# Substitutions in a minibinder against an Aeromonas lysozyme inhibitor domain protein

The target was a C-type lysozyme inhibitor domain-containing protein from Aeromonas.

Target sequence: MNKAYMMAAGALTLGLLAGCNQGNTLSVTGGEPVSYQCEQGKRVQVRYFSLSDDSLNFIKLSLPDGKDYTLPQAISASGARYTDEHEAVWWNKGNEGFVELRDQDGEWQTAYDNCKQQ

Starting binder sequence: SDELKNRAKNIKNIIQALNIDDPELKKQMQKLIKAIDSGEDDEEIEELLQDLQPKLIDIILQQ

The predicted pose of the binder on its target:
């Protein structure tokens, strides 16, 4: 009964998001994964988040070894720098970026270099 | 610096606007405000900010 299934579609469904417009207007935006191809065949994934008024910006950085970081934006003279100041840095400008991690001596080293958005 | 003070102000406003009631986050916020009022250098204030913000972010994303 090929015609019958179309009638059930009616509907619906999108009583969408009434949104919280009244008392509290802050919402989280972003979160789509962005993939980067880096040197030496390495890859990283970054999800960029903001509050809707831009008062807080942060990322989730996913590395191939299964490590994940939540990194707030920090001060930077050029581009955007995201870091916890302890374990990881993601620096981004345009479609490019790099990752710094601390080595076993506690020194910052570029671990993923020349990353380009795919 | 004025940028670091503005970031601290923004975090305070976020906590208020979202009615966050987390004792550890409030303790960290008090520590940050005290450091600013005592005139600590920018390195200390930024370290406190970057320690506090991941906790705030985790709370925001859980809600």
């Amino acid at each position: 009964m090929n015609k019958a299934y179309m009638m059930a579609a009616g509907a619906l469904t999108l009583g969408l998001l009434a949104g919280c417009n009244q008392g509290n207007t802050l919402s989280v935006t972003g979160g789509e994964p962005v993939s980067y191809q880096c040197e030496q065949g390495k890859r990283v994934q970054v999800r960029y988040f903001s509050l809707s008024d831009d008062s807080l910006n942060f990322i989730k950085l996913s590395l191939p070894d299964g490590k994940d970081y939540t990194l707030p934006q920090a001060i930077s003279a050029s581009g955007a720098r995201y870091t916890d100041e302890h374990e990881a840095v993601w620096w981004n400008k345009g479609n490019e970026g790099f990752v710094e991690l601390r080595d076993q001596d506690g020194e910052w080293q570029t671990a993923y270099d020349n990353c380009k958005q795919q | 610096s004025d940028e670091l003070k503005n970031r601290a102000k923004n975090i305070k406003n976020i906590i208020q606007a979202l009615n966050i009631d987390d004792p550890e986050l409030k303790k960290q916020m008090q520590k940050l405000i005290k450091a600013i009022d005592s005139g600590e250098d920018d390195e200390e204030i930024e370290e406190l900010l970057q320690d506090l913000q991941p906790k705030l972010i985790d709370i925001i994303l859980q809600q």

All structures and binding outcomes described here were computed, and none was measured.

## 1. Arg7 to Met

Binder Arg7, in helix 1, hydrogen-bonded to the backbone of target Gln73 and lay against Ala74. With Met, the binder was predicted to hold the target about as firmly, and the starting design remained the running best. Met7 met target Ile75 instead, a nonpolar contact that may have offset the lost bond.

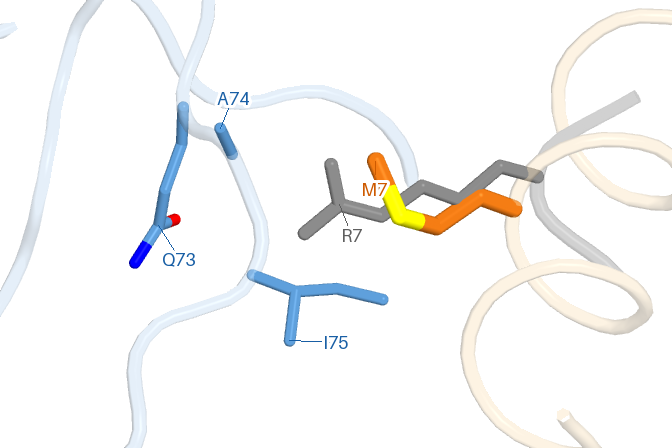
Arg7 to Met beside target Gln73, Ala74 and Ile75, with the old side chain gray, the new one orange and target residues blue. The close-ups each come from a single predicted structure, whose polar contacts are dashed; the text follows the consensus of the predictions, so the two can differ.

## 2. Ile14 to Trp

Binder Ile14, in helix 1, rested against target Leu51 and Leu56. Judged against the running best, the Trp mutant's predicted hold was far looser. No reliable binding arrangement emerged, suggesting that the indole ring was too bulky for this hydrophobic patch.

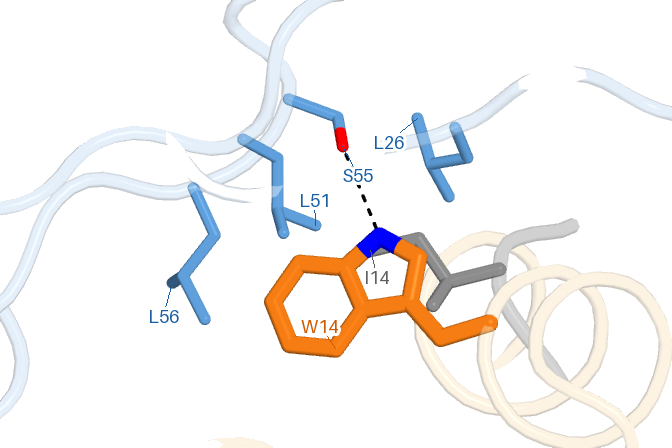
Ile14 to Trp, with target Leu26, Leu51, Ser55 and Leu56.

## 3. Ala17 to Glu

Binder Ala17, also in helix 1, only grazed target Leu26. The Glu mutant was a roughly equivalent binder in the prediction and was not retained. Glu17 lay against that leucine, presumably through its methylene groups, without evident benefit.

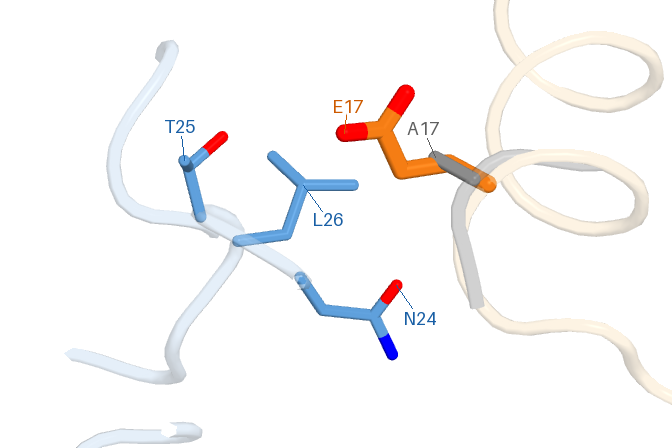
Ala17 to Glu, with target Asn24, Thr25 and Leu26.

## 4. Asn10 to Arg, Asp21 to Gln and Gln28 to Arg

Binder Asn10 in helix 1 contacted target Ser55, whereas Asp21 in a loop and Gln28 in helix 2 had no lasting contacts. Together, the substitutions lowered predicted affinity. Arg10 only brushed target Ser55, and the other two stayed clear of the target. Binder Leu4 and Arg7 lost their contacts with target Gln73 to Ile75, so helix 1 may have shifted, though no single substitution could be blamed.

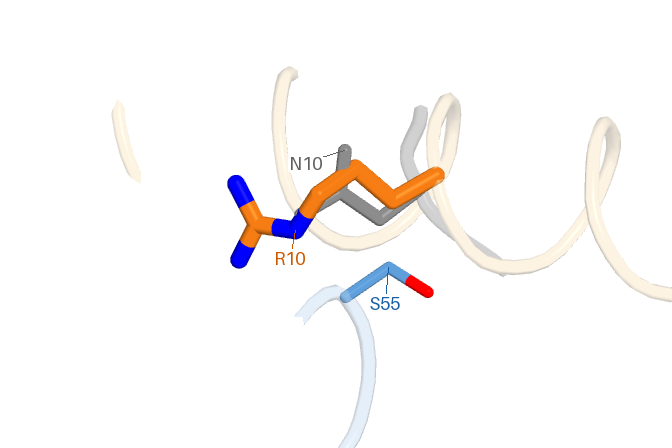
Asn10 to Arg, with target Ser55.

## 5. Glu3 to Pro

Binder Glu3, at the start of helix 1, leaned on target Ile75. Proline was predicted to stabilize binding, and this mutant became the running best. Pro3 kept the contact, while binder Asn10 gained a hydrogen bond to the backbone of target Ser55 and binder Ile14 reached target Leu26. Some contacts disappeared, including the bond from binder Gln50 to target Thr83. Proline suits a helix's first turn, and its rigid, nonpolar ring plausibly complemented the isoleucine.

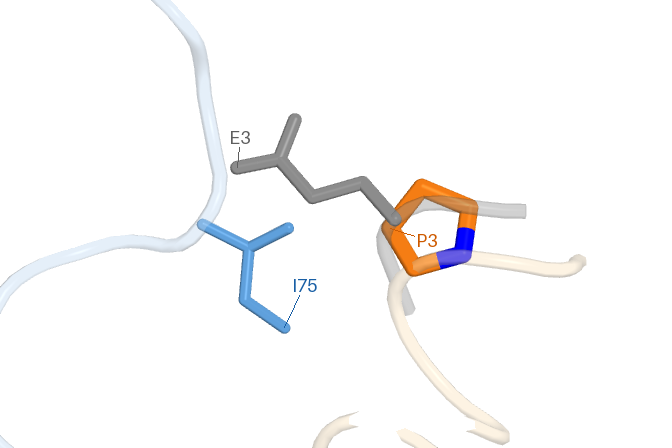
Glu3 to Pro, with target Ile75.

## 6. Leu61 to Glu

Binder Leu61, near the end of helix 3, nestled against target Phe49, Phe58 and Lys60. For predicted binding, Glu was severely detrimental. The mutant could not be placed reliably on the target, perhaps because this design depended on the leucine's contact with the aromatic rings.

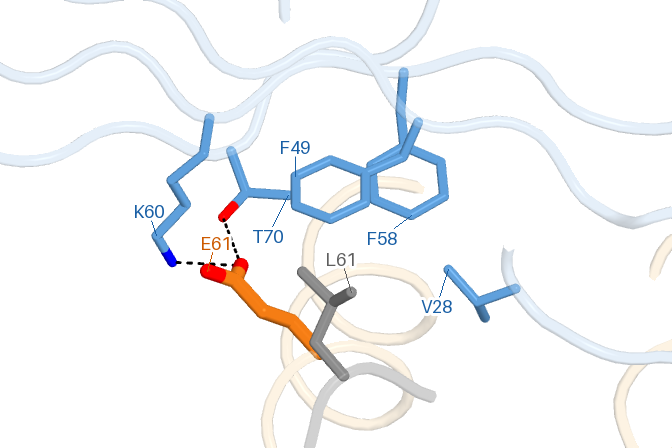
Leu61 to Glu, with target Val28, Phe49, Phe58, Lys60 and Thr70.

## 7. Asn10 to Arg

Binder Asn10 now both touched target Ser55 and hydrogen-bonded to its backbone. With Arg as the only substitution, the modelled binder held the target much less firmly. Arg10 still touched the serine but lacked the bond, which suggested that the short amide fitted this loop better.

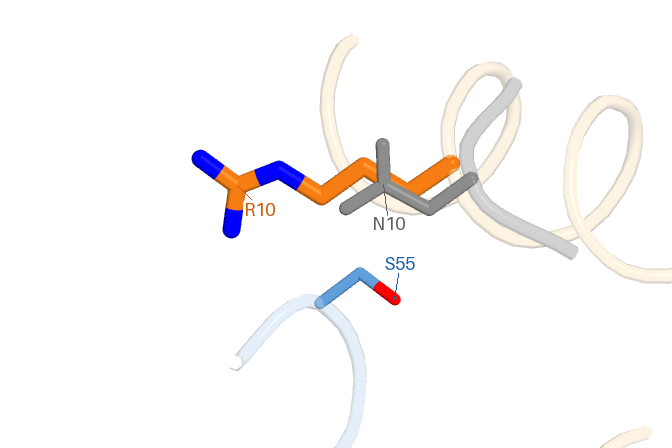
Asn10 to Arg, with target Ser55.

## 8. Asn10 to Glu

The same binder asparagine, bonded to target Ser55, was next replaced by Glu. The predicted hold was looser than that of the running best. Glu10 scarcely reached the serine, and binder Arg7 moved its hydrogen bond there from target Gln73. Longer side chains of either charge thus seemed poor replacements for Asn.

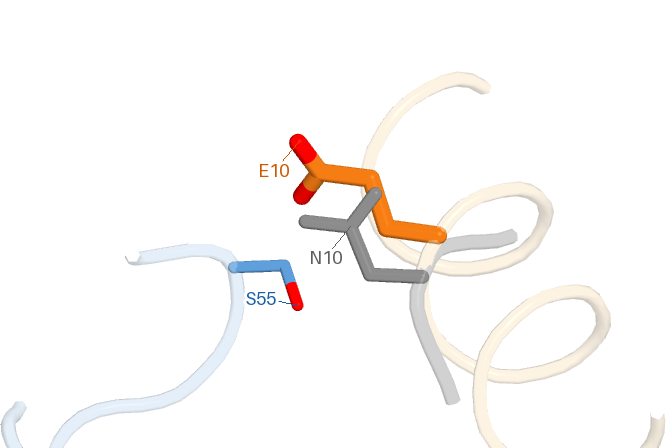
Asn10 to Glu, with target Ser55.

## 9. Pro3 to Ala

Binder Pro3 sat against target Ile75. Set against the running best, the Ala mutant was a weaker predicted binder. Ala3 made only glancing contact, supporting the inference that the proline ring supplied useful surface or rigidity.

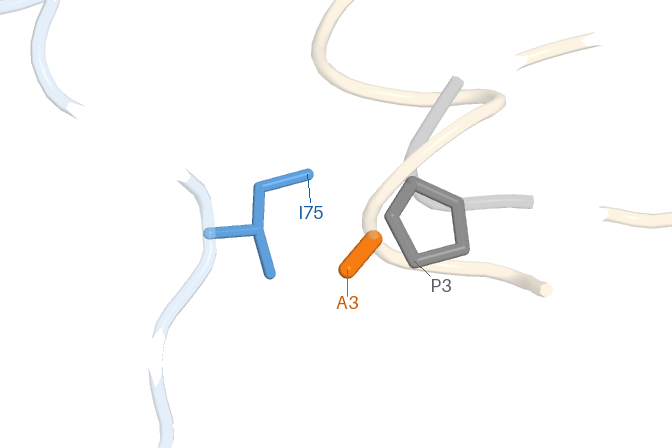
Pro3 to Ala, with target Ile75.

## 10. Ala17 to Asn

In the running best, binder Ala17 rested on target Leu26. Substitution with Asn reduced computed affinity. Asn17 kept no stable target contact. Unlike the longer Glu, it probably offered the leucine too little nonpolar surface ahead of its polar tip.

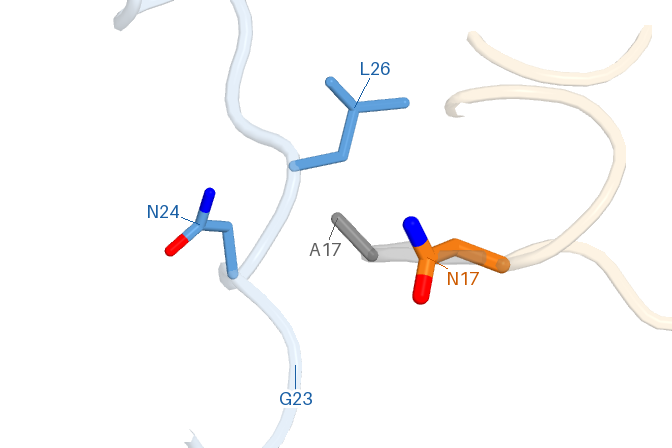
Ala17 to Asn, with target Gly23, Asn24 and Leu26.

## 11. Leu18 to Arg, Ile57 to Met and Leu61 to Arg

Binder Leu18 in helix 1 touched target Leu26. In helix 3, binder Ile57 met target Phe58, Thr70 and Pro72, and binder Leu61 met target Phe49, Phe58 and Lys60. The combination was predicted to destabilize binding greatly, and no dependable complex was obtained. Losing two leucines and adding positive charge near target Lys60 may both have contributed, but the effects were inseparable.

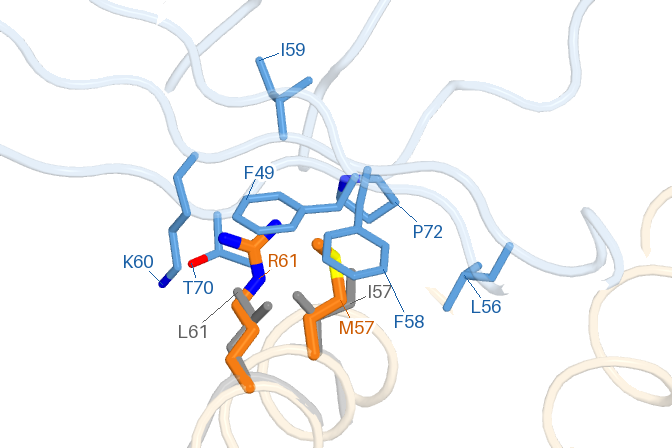
Ile57 to Met and Leu61 to Arg, laid onto the earlier design's pose, with target Phe49, Leu56, Phe58, Ile59, Lys60, Thr70 and Pro72.

## 12. Leu56 to Tyr

Binder Leu56, in helix 3, lightly touched the target's own Leu56. Tyr was highly detrimental to predicted binding and left the binder's position uncertain. So faint a contact did not explain the loss, although the larger ring might have disturbed the binder's helical packing.

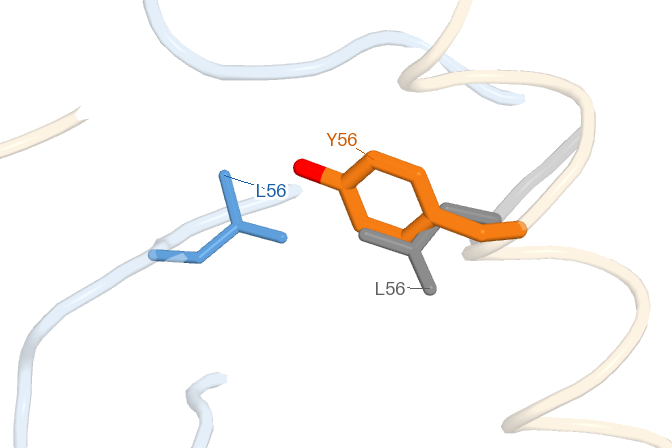
Binder Leu56 to Tyr, with target Leu56.

## 13. Leu4 to Phe and Ala17 to Leu

Binder Leu4 and Ala17, toward opposite ends of helix 1, contacted target Ile75 and Leu26, respectively. With Phe and Leu in their places, the binder was expected to hold the target far less firmly. No credible arrangement was found. Added bulk at either site could have unseated the helix.

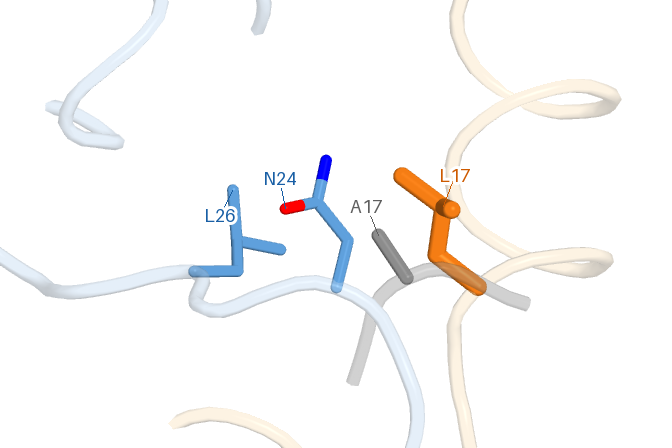
Ala17 to Leu, with target Asn24 and Leu26.

## 14. Asp2 to Arg, Glu46 to Gln and Leu61 to Glu

Binder Asp2 in helix 1 and Glu46 in helix 3 had no persistent contacts, while Leu61 lay against target Phe49, Phe58 and Lys60. The triple mutant's predicted hold was firmer, making it the running best.

Glu61 formed a salt bridge with target Lys60, Gln46 met target Ala74, and Arg2 stayed off the interface. Binder Gln50 gained hydrogen bonds to the backbone of target Pro72 and Thr83, although binder Asn10 lost its bond to target Ser55. Because Glu61 alone had been so damaging, its effect evidently depended on one or both companions. Removing negative charge near target Glu85 may have helped helix 3 settle.

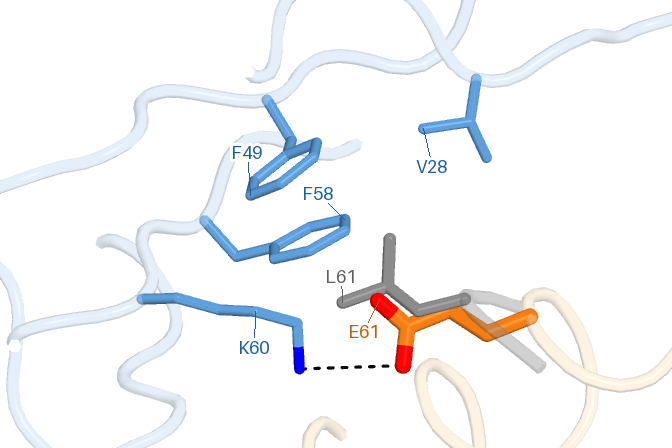
Leu61 to Glu, with target Val28, Phe49, Phe58 and Lys60.

## 15. Asn10 to Arg and Ile60 to Leu

Binder Asn10 touched target Ser55, and binder Ile60 in helix 3 touched target Leu51. The double mutant was a much weaker predicted binder, with no trustworthy placement. This agreed with the earlier Arg10 mutants and left the contribution of Leu60 unresolved.

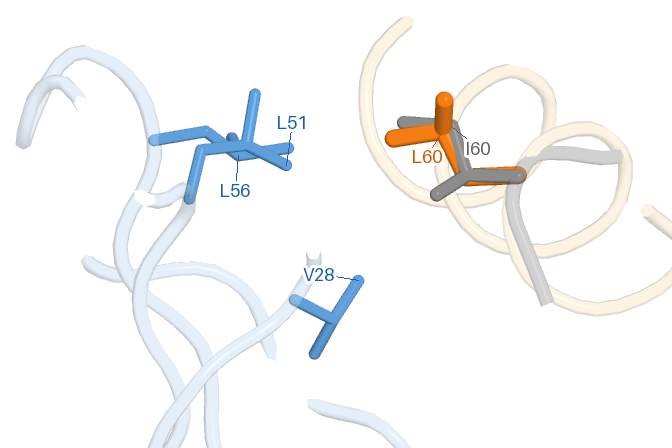
Ile60 to Leu, with target Val28, Leu51 and Leu56.

## 16. Ile14 to Tyr

Binder Ile14 now contacted target Leu51, Ser55 and Leu56. Tyr sharply lowered predicted affinity, and the model did not settle on a convincing complex. As with Trp, a large aromatic ring probably exceeded the available space.

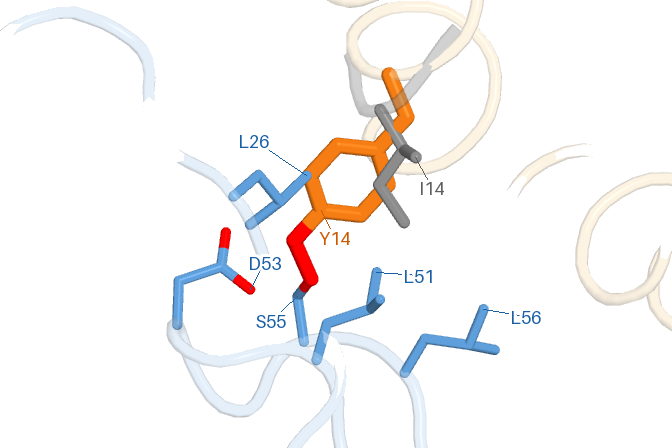
Ile14 to Tyr, with target Leu26, Leu51, Asp53, Ser55 and Leu56.

## 17. Ile11 to Leu and Pro54 to Leu

Binder Ile11 in helix 1 had no regular target contact, and binder Pro54 in helix 3 lay against target Pro72. The pair was predicted to stabilize binding and was retained.

Leu11 just grazed target Leu56, whereas Leu54 spanned target Thr70, Pro72 and Asp84. Binder Glu47 gained a hydrogen bond to target His86, and binder Gln50 gained one to the backbone of target Gln73. Binder Arg7 switched its bond to target Ser55. Leu54 plausibly added buried surface and relieved a proline distortion within the helix, but neither substitution was tested alone.

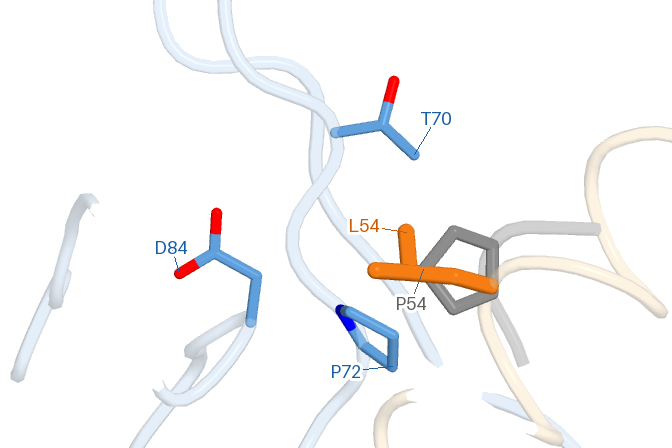
Pro54 to Leu, with target Thr70, Pro72 and Asp84.

## The best design and the target's preferences

This last mutant was the best overall, with a confidently modelled interface and far better predicted binding than the starting design. It carried Arg2, Pro3, Leu11, Gln46, Leu54 and Glu61.

Final binder sequence: SRPLKNRAKNLKNIIQALNIDDPELKKQMQKLIKAIDSGEDDEEIQELLQDLQLKLIDIIEQQ

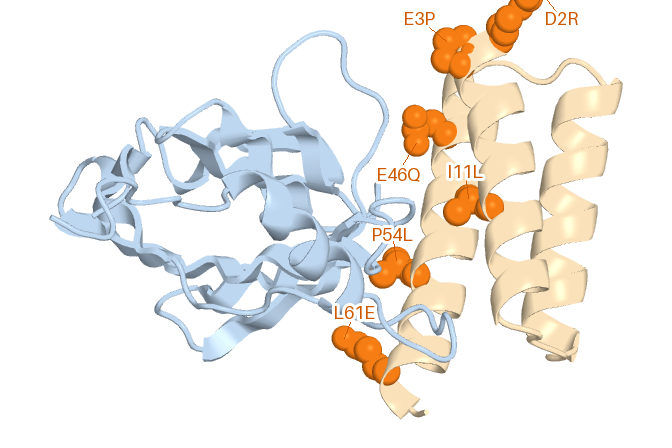
The final complex, with the target pale blue, the binder pale orange and side chains differing from the start as orange spheres.

The predictions favored aliphatic binder residues along the target's hydrophobic surface. In helix 3, Leu54 and Ile57 together covered target Phe58, Thr70 and Pro72. In helix 1, Leu4 met target Ile75, Ile14 lay by target Ser55 and Leu18 met target Leu26, while Pro was preferred at position 3.

Polar binder residues completed the modelled interface. Gln50 bonded to the backbone of target Pro72, Gln73 and Thr83, Glu47 and Asp51 bonded to target His86, and neutral Gln46 lay beside target Glu85. Glu61 paired with target Lys60 but was favored only when accompanied by Arg2 and Gln46.

On the binder, the predictions argued against large aromatic residues at positions 14 and 56, Arg or Glu in place of Asn10, Ala at position 3 and Asn at position 17.